Interviewer: The target is riboflavin kinase from Candidatus Gottesmanbacteria: MENKIYSSKVIHGRKIGKKMGFPTINLADPGILAGHKDGVYAATVSIENENHLGLLYKGPRLILGETETILEIYLLDFEREIYGQTVSFRLLNFIRGVMDFSDTEAYKKQLKKDVQGAGKLLK

The starting binder is a nanobody: QVQLVESGGGLVQAGGSLRLSCAASGFIFSINAVAWFRRAPGKEREFVAAIGLVSGNTFYTDSVKGRFTISRDHAKNTVSLQMNSLRPEDTAVYYCATPSRWKLELYWGQGTRVTVSA

Where do they meet?

Designer: Mostly on the target's strands, including Thr44 to Ser46, Asn51 to Leu53, and much of Ser88 to Arg96. Target loops add Ile5, Leu76 and Asp77. The nanobody uses its three binding loops, CDR1 to CDR3, and part of its framework. Numbering is sequential along each chain, with no antibody scheme. Every verdict on binding comes from assessing a predicted interface, so structures and outcomes alike are computed, not measured.

Interviewer: The first trial is Thr58→Glu in CDR2, where the threonine hydrogen-bonds to the backbone of target Gln116. Is the mutation harmful or helpful?

Designer: Harmful, apparently. Predicted binding falls, and the variant has no reliable placement. Glutamate may be too long to keep that bond, and nearby target Asp114 may repel its charge.

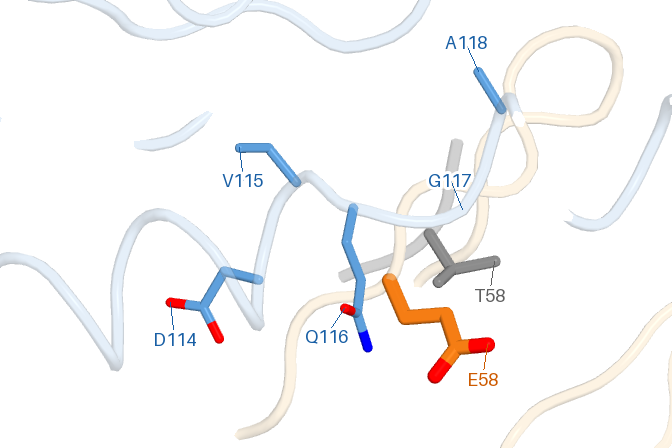
Thr58→Glu near target Asp114 and Gln116, with the old side chain gray, the new one orange and target residues blue. Each close-up shows one of several predicted models, with close polar atoms joined by dashes; the description keeps to bonds found in a majority of the models.

Interviewer: In CDR3, Pro99 rests against target Asn51 and Leu53. Should I prioritize Pro99→Asn when choosing which binders to make?

Designer: No, deprioritize it; expected binding drops. The modelled complex is uncertain, but proline's ring probably supplies both a nonpolar contact and a backbone restraint that asparagine lacks.

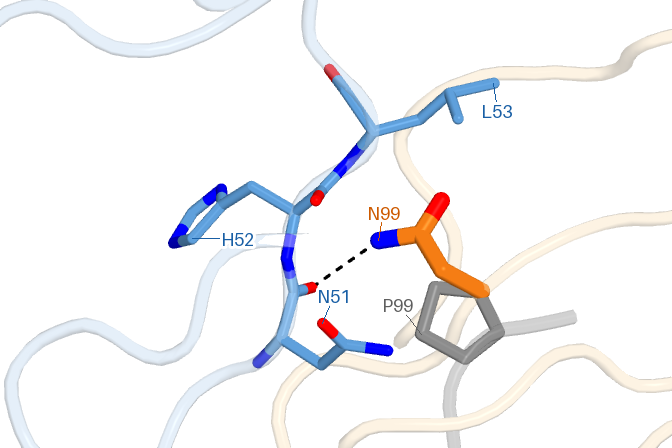
Pro99→Asn beside target Asn51, His52 and Leu53.

Interviewer: The side chain of Asn32, in CDR1, hydrogen-bonds to the backbone of target Asn51. Would Asn32→Ile make the binder better?

Designer: Probably not; it looks far worse in the prediction, with no convincing binding arrangement. Isoleucine's side chain cannot hydrogen-bond, so it may leave a target backbone group covered but without a partner.

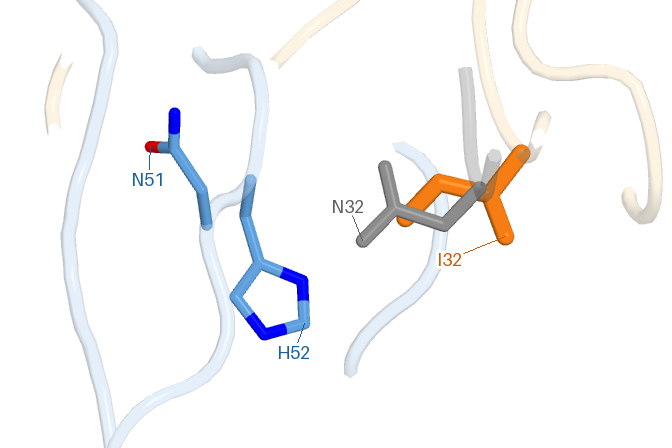
Asn32→Ile next to target Asn51 and His52.

Interviewer: Next is Phe59→Arg/Lys103→Gln. Phe59 in CDR2 lies against target Gly54, Leu55, Leu76 and Val115, while Lys103 in CDR3 bonds through its backbone to target Asn51. Is this something I'd regret ordering, binding-wise?

Designer: Probably; computed binding gets much worse, and the new contacts are unclear. Putting a charged arginine against a nonpolar patch is a plausible cause, though the two mutations can't be judged separately.

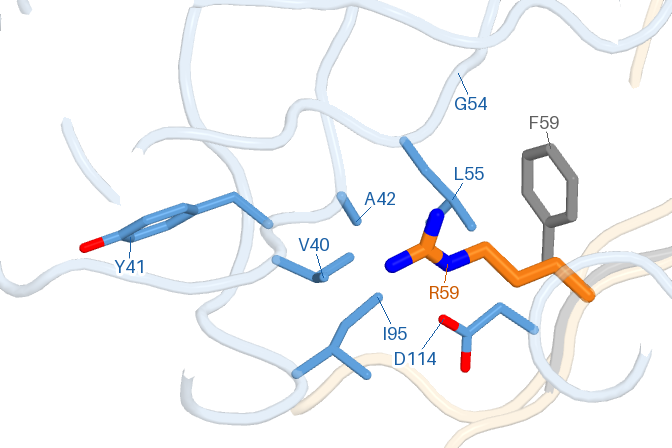
Phe59→Arg, laid onto the earlier design's pose, near target Ala42, Gly54, Leu55 and Ile95.

Interviewer: Back to binder Asn32 and its bond to the target's Asn51 backbone. Does Asn32→Asp harm or help?

Designer: It apparently harms predicted binding, and no dependable pose emerges. Aspartate has nearly the same shape, but it is charged and lacks the amide's hydrogen-bond donor. That suggests shape alone is insufficient here.

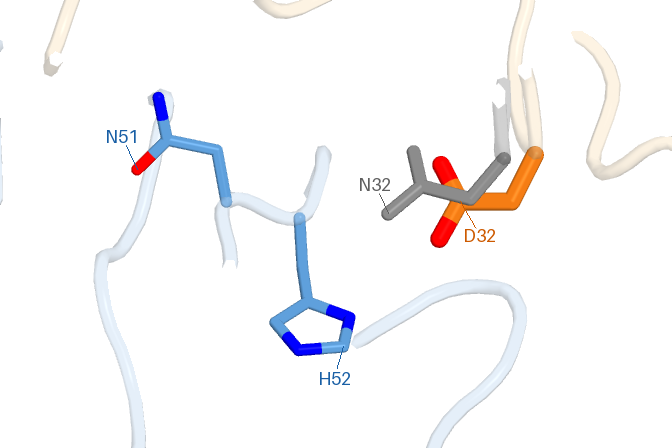
Asn32→Asp alongside target Asn51 and His52.

Interviewer: Trp102 in CDR3 only grazes target Asn51. Should I prioritize Trp102→Leu?

Designer: No particular reason; predicted binding is about the same. Leucine is just as peripheral, so the large ring seems dispensable. Elsewhere, binder Asn57 loses its bond to the target's Leu76 backbone without evident cost. The starting sequence remains the best design so far.

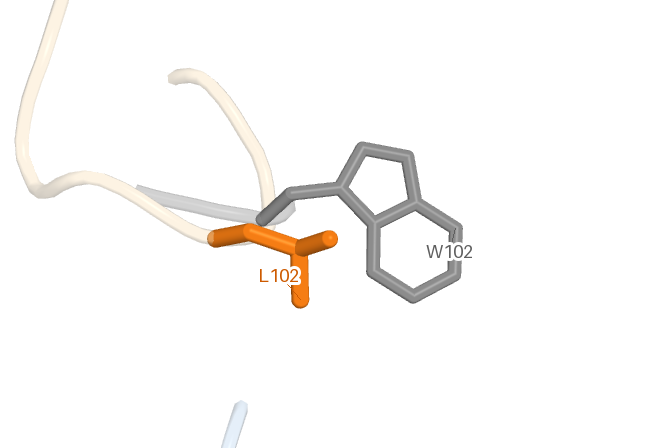
Trp102→Leu, with no target residue close enough to be drawn.

Interviewer: Binder Lys103 has that backbone hydrogen bond to target Asn51. Would Lys103→Phe make the binder better?

Designer: Probably, yes; modelled binding improves. The ring settles against target Ile5, Ser46 and Ser88. The backbones of binder Trp102 and Leu104 now bond to target Asn51 instead, and Leu104 also presses against target Arg90. Phenylalanine likely covers surface that lysine leaves unused and helps seat the loop. This mutation is carried forward.

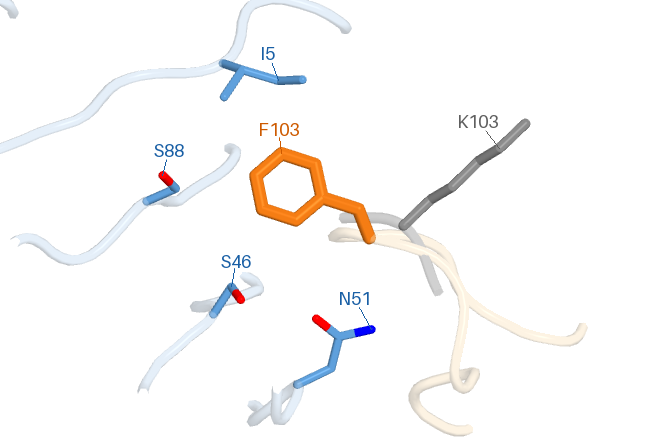
Lys103→Phe among target Ile5, Ser46, Asn51 and Ser88.

Interviewer: In that design, Glu105 of CDR3 has only marginal contact with target Asn51 and Arg90. Would I regret ordering Glu105→Asn?

Designer: Probably; predicted binding gets worse. Asparagine brushes the same residues, so the contacts don't explain it. One possibility is the loss of a longer-range attraction between glutamate and the target's positive Arg90.

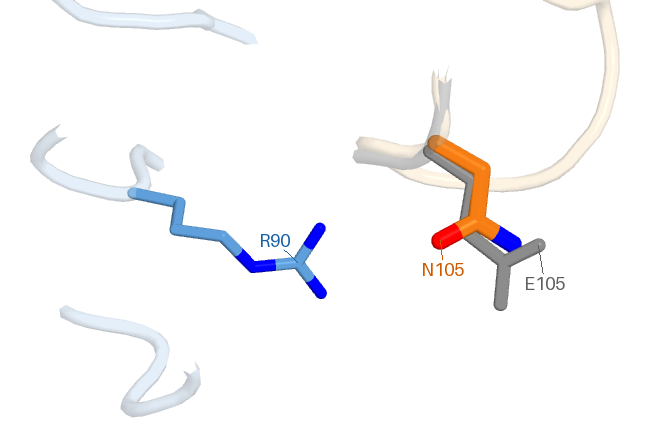
Glu105→Asn near target Arg90.

Interviewer: Now Thr58→Met/Leu104→Gln. Binder Thr58 bonds to the target's Gln116 backbone. Leu104 in CDR3 nestles among target Ile5, Thr44, Val45, Ser46, Ser88, Phe89 and Arg90, with backbone bonds to Asn51 and Arg90. Harmful or helpful?

Designer: Very harmful, going by the prediction, which cannot place the binder with confidence. Methionine can't replace threonine's hydroxyl, and glutamine brings a polar amide into leucine's snug position. Either or both could be responsible.

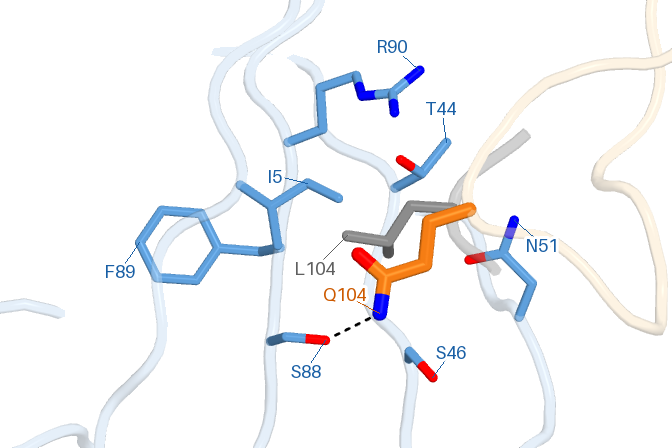
Leu104→Gln amid target Ile5, Thr44, Ser46, Phe89 and Arg90.

Interviewer: What about changing only that leucine, in its seat on the target's strands? Should Leu104→Asp be a priority?

Designer: No; expected binding falls steeply, and there is no trustworthy pose. This trial does isolate position 104. Aspartate probably loses the nonpolar packing and pays heavily for taking its charge out of water.

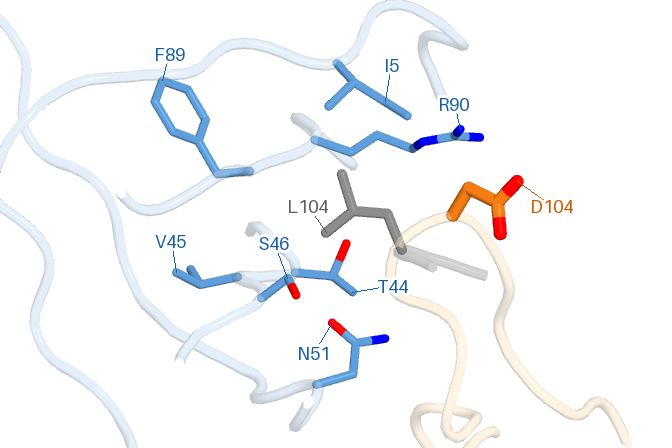
Leu104→Asp with target Ile5, Thr44, Val45, Phe89 and Arg90.

Interviewer: Gly52 in CDR2 sits just within reach of target Leu76 and Asp77. Would Gly52→Gln improve the binder?

Designer: Probably not; computed binding looks far worse, and the geometry is unresolved. Glutamine may crowd the target loop or distort CDR2. A glycine with little contact can still matter for the room it leaves.

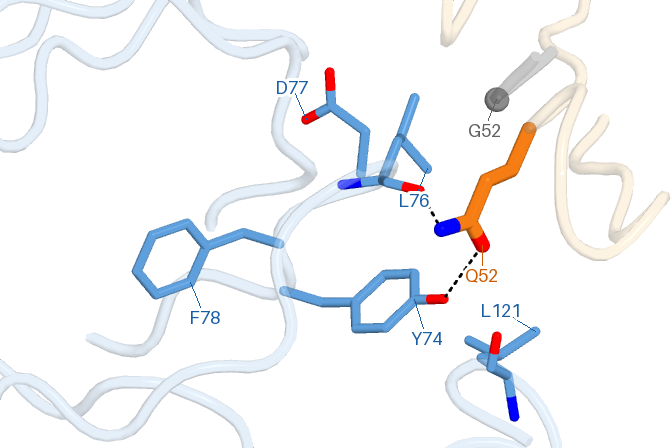
Gly52→Gln near target Tyr74, Leu76, Asp77 and Phe78.

Interviewer: In the best design so far, Asn57 of CDR2 hydrogen-bonds to target Tyr74 and the Leu76 backbone, while binder Glu105 skims target Asn51 and Arg90. Is Asn57→Tyr/Glu105→Trp an order I'd regret?

Designer: Probably; predicted binding is much poorer, with no clear docking arrangement. Two bulky rings replace a bonding amide and a negative charge. Crowding or lost polar interactions could explain it, but neither mutation can be singled out.

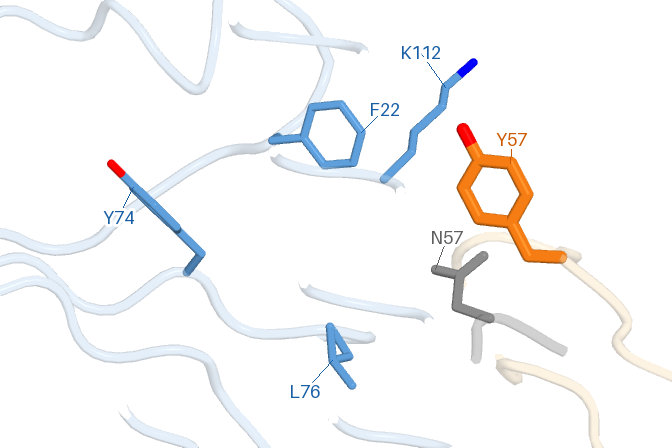
Asn57→Tyr beside target Phe22, Tyr74, Leu76 and Lys112.

Interviewer: Asn32→Tyr again replaces the CDR1 amide that bonds to the target's Asn51 backbone. Is it harmful or helpful?

Designer: Strongly harmful to modelled binding, it appears, and the placement is unreliable. Tyrosine can donate a hydrogen bond, but its hydroxyl probably reaches too far. With the isoleucine and aspartate results, this points to a need for a compact, neutral donor.

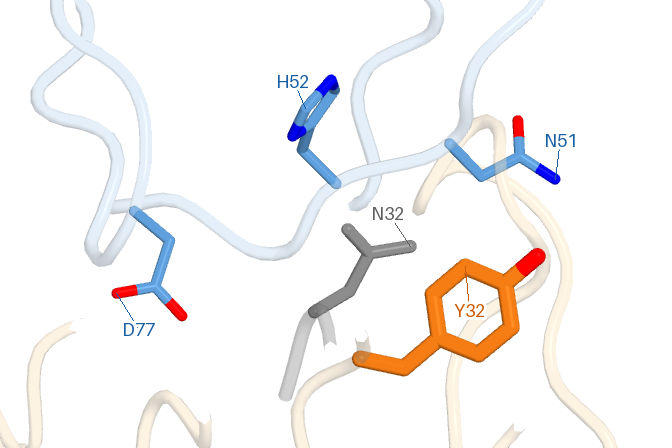
Asn32→Tyr, superimposed on the earlier design's pose, with target Asn51, His52 and Asp77.

Interviewer: Its CDR1 neighbor Ala33 touches the target's Leu53. Should I prioritize Ala33→Ser?

Designer: Yes, prioritize it; predicted binding rises. Serine touches the same leucine and shows no new hydrogen bond to the target, so the contacts leave the gain unexplained. Ser33 joins Phe103 in the best design so far.

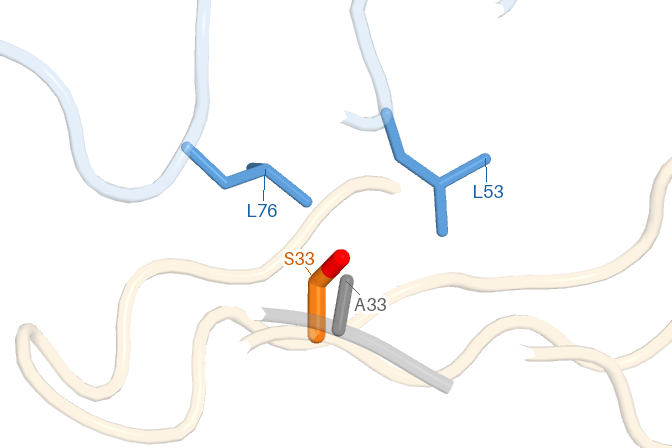
Ala33→Ser next to target Leu53 and Leu76.

Interviewer: Val54 in CDR2 hydrogen-bonds through its backbone to target Asp77. Would Val54→Gly make a better binder?

Designer: Probably not; computed binding looks unchanged. Glycine keeps the bond, although the binder's own Leu53 loses its backbone bond to target Asp77. Position 54 seems to work mainly through its main chain. Valine stays.

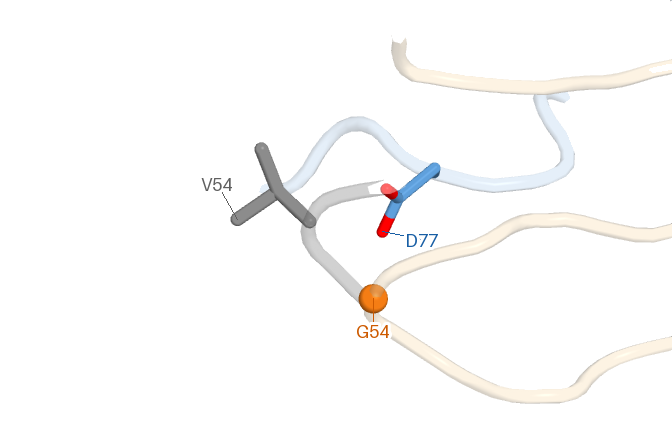
Val54→Gly beside target Asp77.

Interviewer: Ser100 in CDR3 also uses its backbone, bonding to target Asn51. Would I regret ordering Ser100→Gln?

Designer: Probably; expected binding gets far worse, even though that bond survives. Binder Phe47 gains contact with target Asn93, and binder Phe59 with target Gly54 and Leu76. But within CDR3, Pro99 leaves target His52, Trp102 loses its bond to target Asn51, and Phe103 leaves target Ile5. The longer side chain may unseat the loop, outweighing the gains.

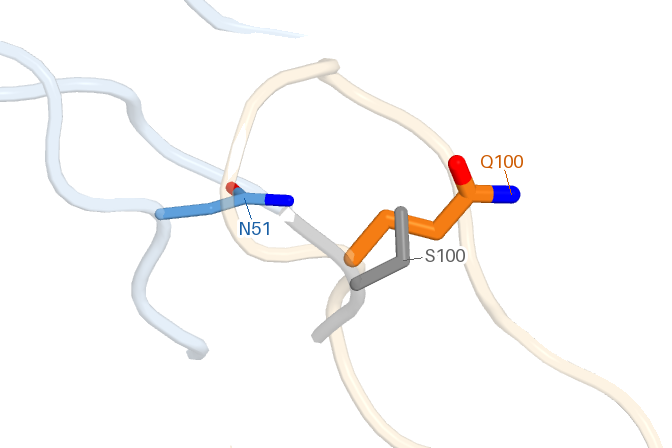
Ser100→Gln near target Asn51.

Interviewer: Val34 in CDR1 hardly reaches target Leu53, and Leu106 in CDR3 leans on target Thr44 and Leu92. Is Val34→Ile/Leu106→Val harmful or helpful?

Designer: Helpful, apparently; predicted binding improves, and both mutations are kept. Ile34 has no consistent target contact, and Val106 retains only target Leu92. In the framework, Phe37 shifts from target Leu92 to Ala42, Phe47 leaves that alanine, and Trp108 leaves target Met1. Subtle repacking may be the reason, but the contacts don't establish it, and neither mutation can take the credit alone.

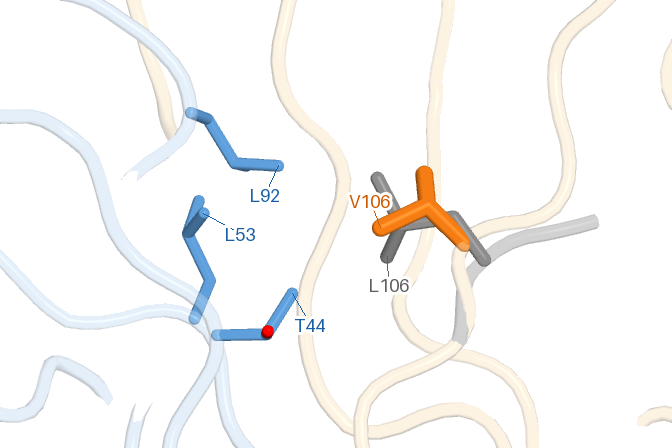
Leu106→Val with target Thr44, Leu53 and Leu92.

Interviewer: Which design comes out best overall?

Designer: The one carrying Ala33→Ser/Val34→Ile/Lys103→Phe/Leu106→Val. Its predicted binding is far better than the starting design's, with moderate confidence in the modelled interface. Its sequence is: QVQLVESGGGLVQAGGSLRLSCAASGFIFSINSIAWFRRAPGKEREFVAAIGLVSGNTFYTDSVKGRFTISRDHAKNTVSLQMNSLRPEDTAVYYCATPSRWFLEVYWGQGTRVTVSA

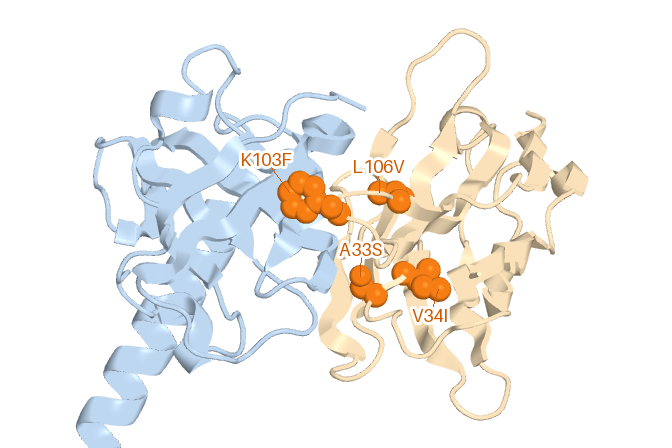
The whole final complex, with the target pale blue, the binder pale orange and side chains that differ from the start as orange spheres.

Interviewer: So what does this target want from a binder?

Designer: The predictions favor a hydrophobic pair in CDR3, with Phe103 against target Ile5, Ser46 and Ser88, and Leu104 seated on the strands beside it. They also favor hydrogen bonds around target Asn51, from the CDR3 backbone and the small, neutral amide of binder Asn32. Binder Pro99 and Ser100 probably help hold that arrangement.

Elsewhere on the binder, they prefer serine to alanine at 33, and Ile34 with Val106 as a pair. They support keeping Gly52, Thr58 and Glu105, the last of which forms a salt bridge with target Arg90 in the final model. Keeping binder Asn57 and Phe59 is prudent, although the evidence comes only from paired mutations.

They disfavor a negative charge at binder positions 32, 58 or 104, a nonpolar or bulky replacement for Asn32, and a side chain as long as glutamine at 52 or 100. Positions 54 and 102, which bond to the target through their backbones, each tolerate the one smaller residue tried, with no predicted gain.